The target was a GAF domain-containing protein from a Chloroflexota bacterium.

Target sequence: MINSPAEDKVLTTLRSNLQSPISNLLGLLAATLHDNFPHYTGVYIYLLEGETLVLGPYRGRPTEHTRIPIGAGICGRAARVKETVVVDDVNADAEYIACSLQTRSEIVVPIMRDGRVFGEIDIDSDAPAAFTARDREFLEEIARLLALIWG

Starting binder sequence: MSYHQALAAAIVNKAEELGRAGDFERVREMIAALREFERPTRSAGPRELARFLRLALEIVLELYEREARNQ

Predicted complex (target, then binder):
Amino acid sequence: MINSPAEDKVLTTLRSNLQSPISNLLGLLAATLHDNFPHYTGVYIYLLEGETLVLGPYRGRPTEHTRIPIGAGICGRAARVKETVVVDDVNADAEYIACSLQTRSEIVVPIMRDGRVFGEIDIDSDAPAAFTARDREFLEEIARLLALIWG
Amino acid sequence: MSYHQALAAAIVNKAEELGRAGDFERVREMIAALREFERPTRSAGPRELARFLRLALEIVLELYEREARNQ
């Protein structure tokens, strides 16, 4: 059966809307956080695919860490322990894998529901101890909202 | 589109998807989670958005539950 031009356009539109729409939302999130909080030097959204955290939308310096095994780094730790990890001094953390000499502190907030991790909000800062309890609470609220629509 | 607009649309769209699939327990879980964001915390803006979305999802739940009873 050959579709009409109108039917083909409808099918193309539906397929585009069925592709990862969460990715567009996550891109808006990364931009909004980065652009409105000067101490959020880099905002990186990771997606958990199997046992690998895969880099999604981000704002900040480019990173070599586009695929992170769940067993590695501060991001891996957050996914394994299923809790927010706040690192006030990355140079004192045994699991930190440096990707920038300028980074001083980091927060990693898992996006999860019912004990299942879907992804993470990973924010680094060039300021030491940049992430307060208020930052943690704020980002955890965002993660809880994202978890409503994920899966 | 702003992040808040996109998030609001995604939440409603997800609830409709779940309602069409008959997964009313997941819709109820979304409603309960939104109620937690309605508690007095930081500011009126995010709280009022959560209230609006929760009420919208209650309508979605009612419509799809009613549709299921009529089948």

All structures here were modeled, so every effect on binding is a prediction rather than a measurement.

The first trial made the substitution p.Phe37Leu in the starting binder, which served as the initial reference. Phe37, in the binder's second helix, lay against target Glu141, Arg144 and Leu145. The variant came out behind in the prediction and was dropped. It could not be placed reliably on the target, perhaps because the interface, as it then stood, depended on the ring's broad surface.

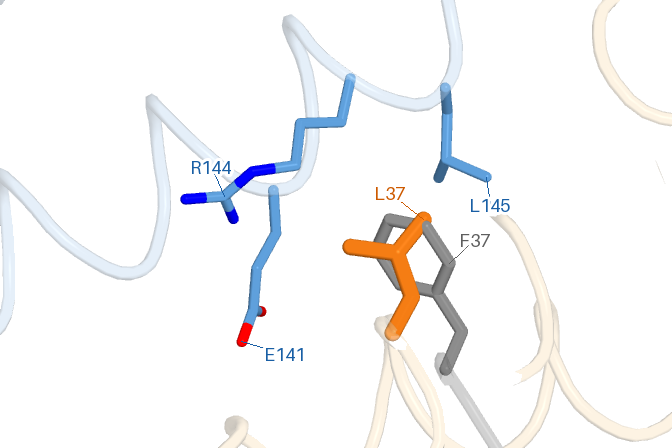
Binder p.Phe37Leu beside target Glu141, Arg144 and Leu145, with the old side chain gray, the new one orange and target residues blue. The close-ups each come from a single predicted structure, whose polar contacts are dashed; the description keeps to bonds found in a majority of the models.

Next came p.Arg42Ser, in a binder loop. Arg42 formed a salt bridge with target Glu141 but also rested against the like-charged target Arg134. Predicted binding was about the same, and the reference stayed. Serine only grazed Glu141, so losing an attraction and a repulsion together may have evened out.

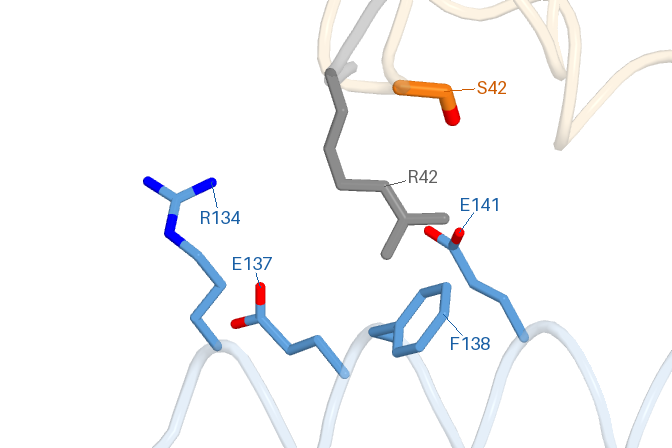
Binder p.Arg42Ser with target Arg134, Glu137, Phe138 and Glu141.

The pair p.Leu7Ile/p.Phe37Trp changed Leu7, which met target Leu25 and Leu145 from the binder's first helix, along with Phe37 and its contacts around target Leu145. The result was a predicted loss, and neither was kept. With no dependable model of the complex, the early branching of isoleucine and the bulk of tryptophan both remained suspects.

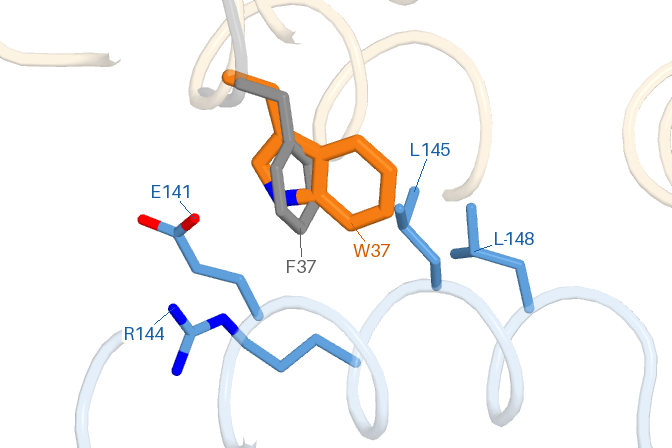
Binder p.Phe37Trp, overlaid on the earlier design's pose, with target Glu141, Arg144, Leu145 and Leu148.

In the first helix, p.Tyr3Arg replaced a ring that sat on target Leu25, Leu28 and Leu29. This was predicted to diminish binding sharply and was discarded. No convincing bound arrangement emerged, but a cluster of leucines would be expected to make a poor home for a charge.

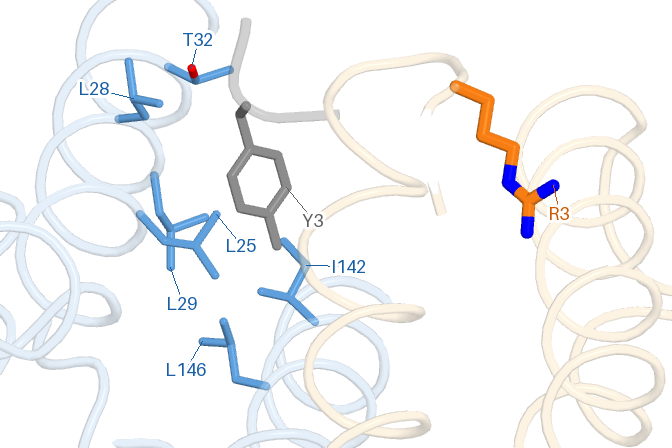
Binder p.Tyr3Arg, overlaid on the earlier design's pose, with target Leu25, Leu28, Leu29, Thr32, Ile142 and Leu146.

The trial of p.Val12Ile/p.Phe37Arg combined a first-helix position that had no consistent target contact with another change to the ring over target Glu141, Arg144 and Leu145. By the model, this variant was less likely to bind, and the reference stood. Its placement was uncertain. A positive charge near target Arg144 could have been unwelcome, although the two substitutions were not separated.

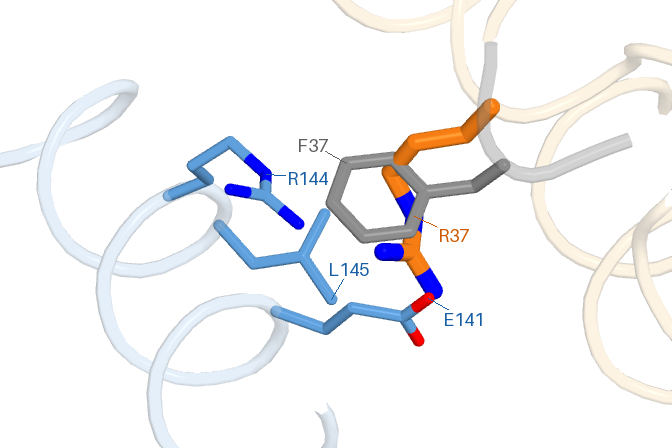
Binder p.Phe37Arg with target Glu141, Arg144 and Leu145.

With p.Tyr3Phe, the ring on target Leu25, Leu28 and Leu29 lost only its hydroxyl. Predicted binding was stronger, and this became the reference. Phe3 kept those leucines and also reached target Thr32 and Ile142, probably because a wholly nonpolar ring could settle into the patch without burying a polar group. Elsewhere, binder Arg26 came to rest against target Arg113, and binder Ala33 left target Leu148.

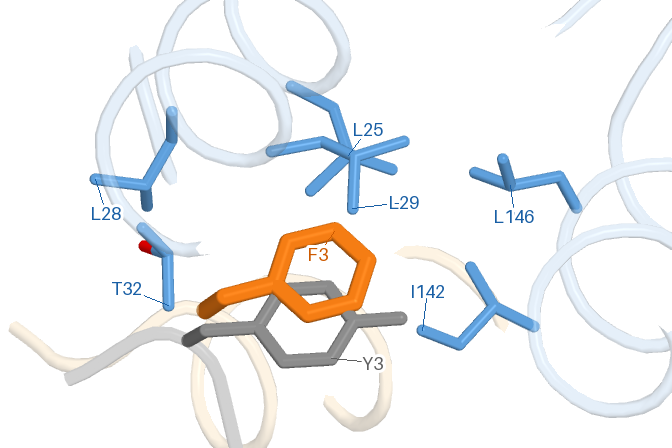
Binder p.Tyr3Phe with target Leu25, Leu28, Leu29, Thr32, Ile142 and Leu146.

The substitution p.Arg26Thr removed a second-helix arginine that touched the like-charged target Arg113 and hydrogen-bonded to the backbone of target Leu148. A large predicted loss followed, so Arg26 stayed. The variant had no trustworthy pose. Threonine was presumably too short to make the backbone bond, which may have mattered more than any charge repulsion.

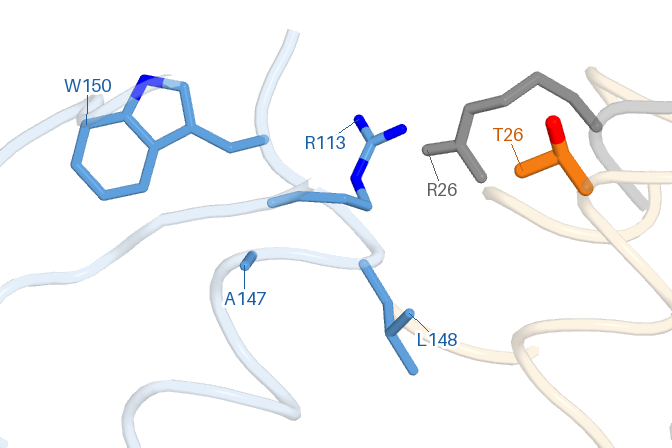
Binder p.Arg26Thr with target Arg113, Ala147, Leu148 and Trp150.

In the binder's third helix, p.Pro46Met altered a residue with no lasting hold on the target. It came out ahead in the prediction and was carried forward. Met46 lay against target Glu141 and Leu145, suggesting that its long, flexible side chain covered surface that proline could not reach.

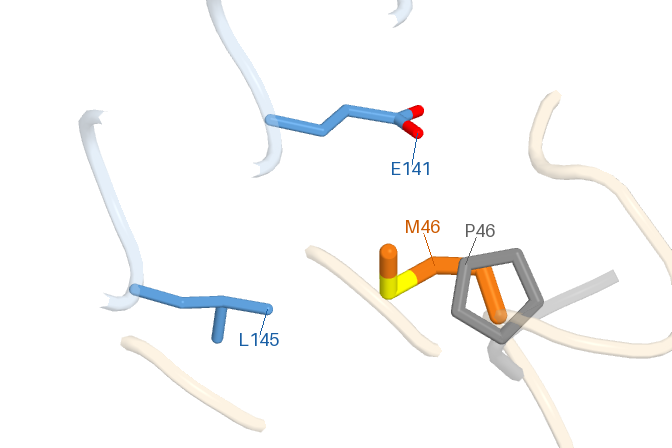
Binder p.Pro46Met with target Glu141 and Leu145.

Back in the first helix, p.His4Phe replaced a histidine that made no regular contact with the target. The substitution was predicted to boost binding and joined the reference. Phe4 met target Phe138 and Ile142, apparently extending the hydrophobic contact begun by its neighbor, binder Phe3.

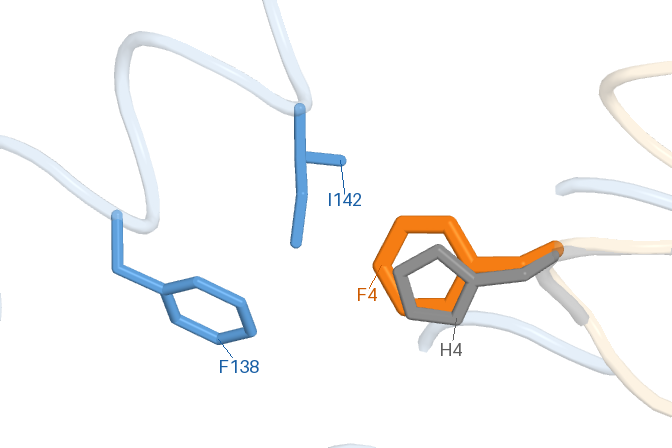
Binder p.His4Phe with target Phe138 and Ile142.

Then p.Ser2Leu/p.Phe37Lys changed a serine near the binder's N terminus, which just brushed target Leu28, and the phenylalanine on target Glu141, Arg144 and Leu145. Predicted binding was weaker, and both were set aside. Leu2 did settle on Leu28. Lys37 still touched Arg144 and Leu145 but brought its positive charge close to that arginine, while binder Met46 lost Leu145. Repulsion was a plausible cause, though the lysine was not tested alone.

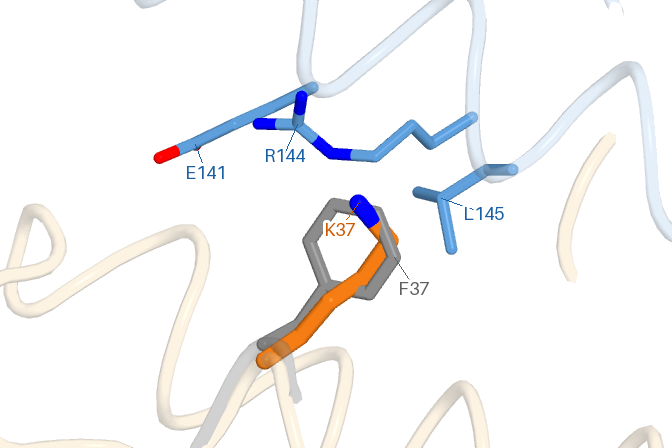
Binder p.Phe37Lys, with the old binder overlaid on the new pose, beside target Glu141, Arg144 and Leu145.

The substitution p.Phe3Met exchanged the ring that spanned target Leu25, Leu28, Leu29, Thr32 and Ile142 for a flexible chain. The variant fell far behind in the prediction, and Phe3 was retained. Met3 missed Leu25 and Ile142, binder Phe4 also lost Ile142, and binder Met30 lost target Leu148. Being hydrophobic was seemingly not enough here; the ring's width and rigidity may have helped seat the whole binder.

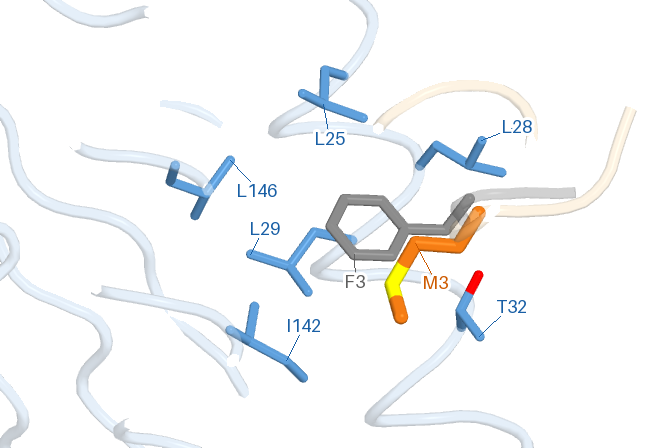
Binder p.Phe3Met with target Leu25, Leu28, Leu29, Thr32, Ile142 and Leu146.

Two first-helix side chains grew in p.Phe4Trp/p.Leu7Phe. Phe4 had touched target Phe138 and Ile142, and Leu7 had touched target Leu25, Leu145 and Leu146. The model rated the pair much less likely to bind, and it was dropped. Trp4 shifted to Leu145, and Phe7 lost Leu146. Binder Ile11 and Ala33 gained target Leu148, but binder Phe3, Met30 and Met46 lost target Ile142, Leu148 and Glu141, respectively. The combined bulk probably pushed the binder out of its close fit.

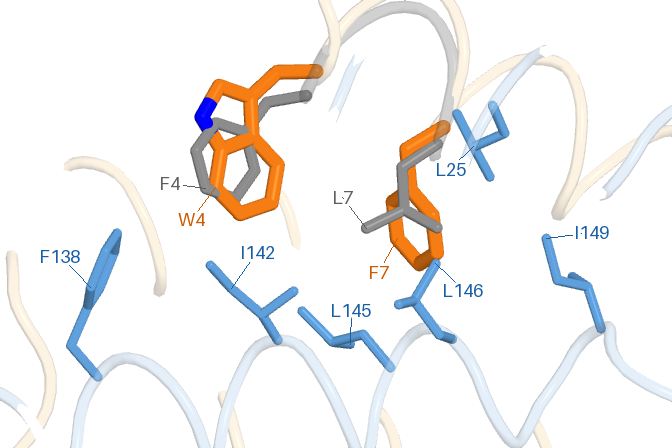
Binder p.Phe4Trp/p.Leu7Phe with target Leu25, Phe138, Ile142, Leu145, Leu146 and Ile149.

With p.Met46Ser, the side chain covering target Glu141 and Leu145 became small and polar. This brought a predicted loss, so methionine remained. Ser46 hydrogen-bonded to Glu141 but no longer reached Leu145. Together with the earlier proline, this suggested that long nonpolar reach was what the position rewarded.

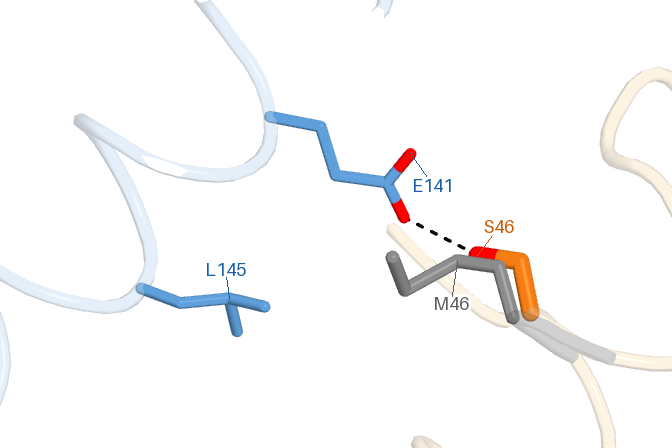
Binder p.Met46Ser with target Glu141 and Leu145.

The next trial, p.Ile11Met, lengthened a first-helix residue that leaned on target Ile149. The prediction was essentially unchanged, as was the reference. Met11 added target Leu145 and Leu148, and binder Ala33 also met Leu148. However, binder Phe4 lost target Ile142 and binder Met30 lost Leu148, so contact appeared to have been merely redistributed.

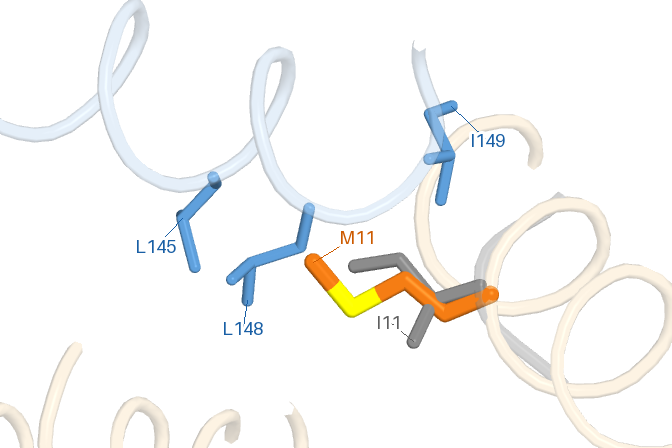
Binder p.Ile11Met, with the old binder overlaid on the new pose, beside target Leu145, Leu148 and Ile149.

The substitution p.Phe37Leu was then tried in a binder that now carried Phe3, Phe4 and Met46, with Phe37 still on target Glu141, Arg144 and Leu145. This time it gave a predicted gain and entered the reference. Leu37 kept Glu141 and Leu145 and let go of Arg144, while binder Ile11 gained target Leu148. With more support elsewhere, the smaller side chain may have allowed a closer seating. The same substitution thus had opposite predicted effects in two backgrounds.

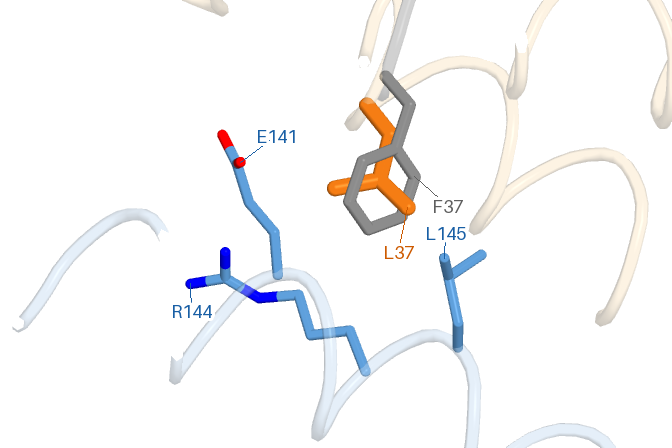
Binder p.Phe37Leu with target Glu141, Arg144 and Leu145.

In p.Ala10Ile, a small first-helix residue touching target Ile149 was enlarged. The variant came out level in the prediction and was not adopted. Ile10 also reached target Pro21 and Leu25, but binder Leu7 lost target Leu146, which may have offset the added surface.

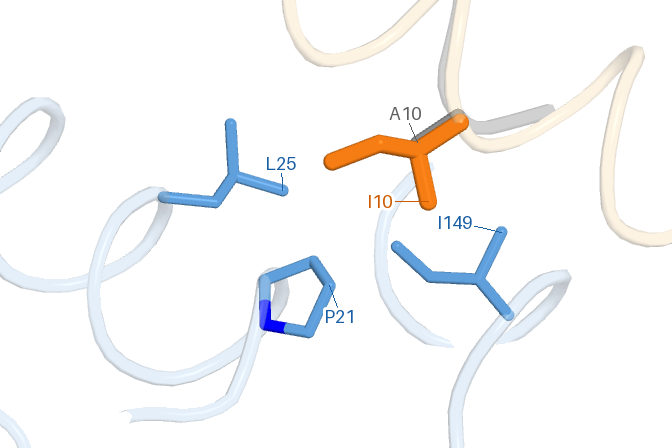
Binder p.Ala10Ile with target Pro21, Leu25 and Ile149.

The pair p.Pro40Ser/p.Phe52Glu changed the end of the binder's second helix and a site in its third, neither in sustained contact with the target. Predicted binding was stronger, and both were carried forward. Ser40 only skimmed target Arg144, and Glu52 made no stable contact. Binder Thr41, though, gained a hydrogen bond to target Glu141, while binder Arg42 gave up its salt bridge to that residue and moved away from the like-charged Arg144. Removing the proline may have let the loop rearrange, but the credit could not be assigned to either substitution alone.

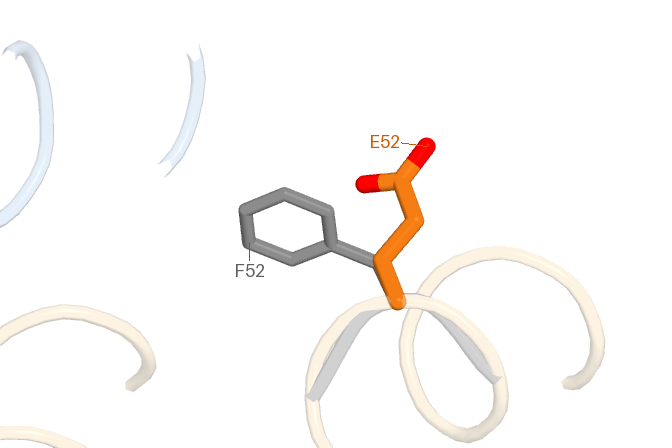
Binder p.Phe52Glu, with the old binder overlaid on the new pose and no target residue near enough to draw.

The substitution p.Glu16Leu removed a charge from a first-helix position that did not consistently engage the target. It made no appreciable difference to predicted binding and was left out. Leu16 found no steady partner either, so its hydrophobic surface presumably went unused.

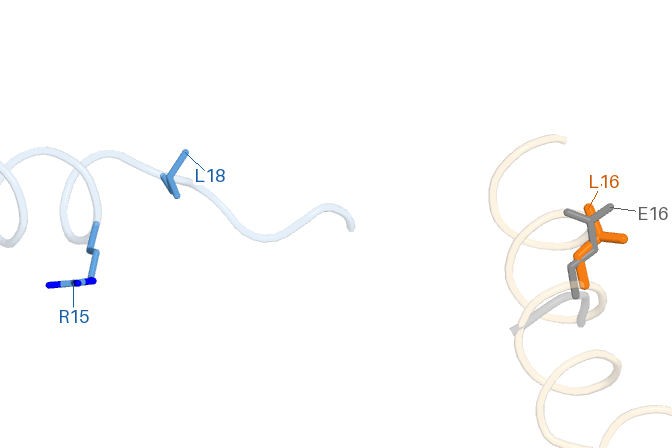
Binder p.Glu16Leu with target Arg15 and Leu18.

Another trial revisited p.Ile11Met, now that Ile11 touched target Leu145, Leu148 and Ile149. Once more the prediction hardly moved, and isoleucine stayed. Met11 touched the same residues. Binder Phe3 gained target Leu146 and binder Ala33 gained Leu148, whereas binder Phe4 lost target Ile142 and binder Leu7 lost Leu146, which again looked like an even trade.

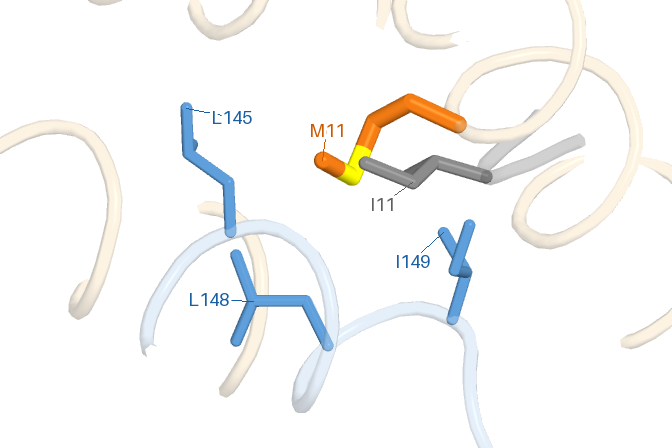
Binder p.Ile11Met with target Leu145, Leu148 and Ile149.

The best design overall carried p.Tyr3Phe/p.His4Phe/p.Phe37Leu/p.Pro40Ser/p.Pro46Met/p.Phe52Glu. Its predicted binding was far stronger than that of the starting binder, and its interface was modeled with confidence.

Final binder sequence: MSFFQALAAAIVNKAEELGRAGDFERVREMIAALRELERSTRSAGMRELARELRLALEIVLELYEREARNQ

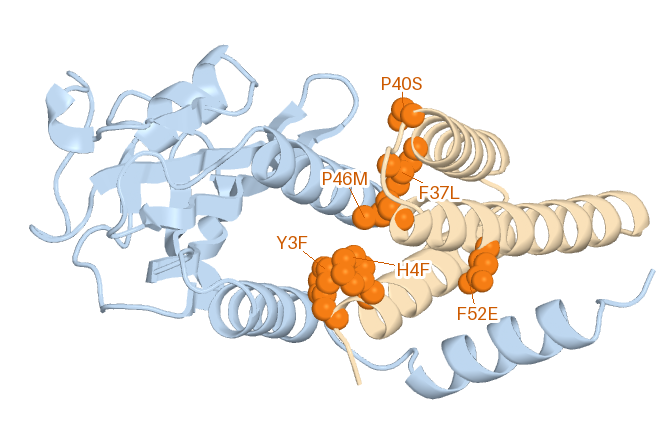
The whole final complex, with the target pale blue, the binder pale orange and side chains that differ from the start as orange spheres.

Above all, the predictions favored closely fitted nonpolar side chains on the target's hydrophobic helical surface. They preferred phenylalanine at binder position 3, on target Leu25, Leu28, Leu29 and Ile142, and another at position 4, on target Phe138 and Ile142. Binder Leu7 spanned target Leu25, Leu145 and Leu146, and either isoleucine or methionine served at position 11. Target Glu141 and Leu145 were best covered by a long methionine at binder position 46 and, once the other gains were in place, leucine at 37. Binder Met30 and Leu34 on target Leu148, and Lys14 on target Ile149, completed the packing but were never varied.

At the edges, the predictions favored keeping binder Arg26, with its hydrogen bond to the backbone of target Leu148. The best model also paired binder Thr41 with target Glu141 and binder Arg42 with target Glu137, though Arg42 had been dispensable in the starting design. The predictions argued against a charge or a flexible chain at binder position 3, short side chains at 26 or 46, and enlarging 4 and 7 together. Less certainly, since these were only tested in pairs, they disfavored tryptophan or a positive charge at 37. Extra contacts brought no predicted benefit when they came at the expense of existing ones.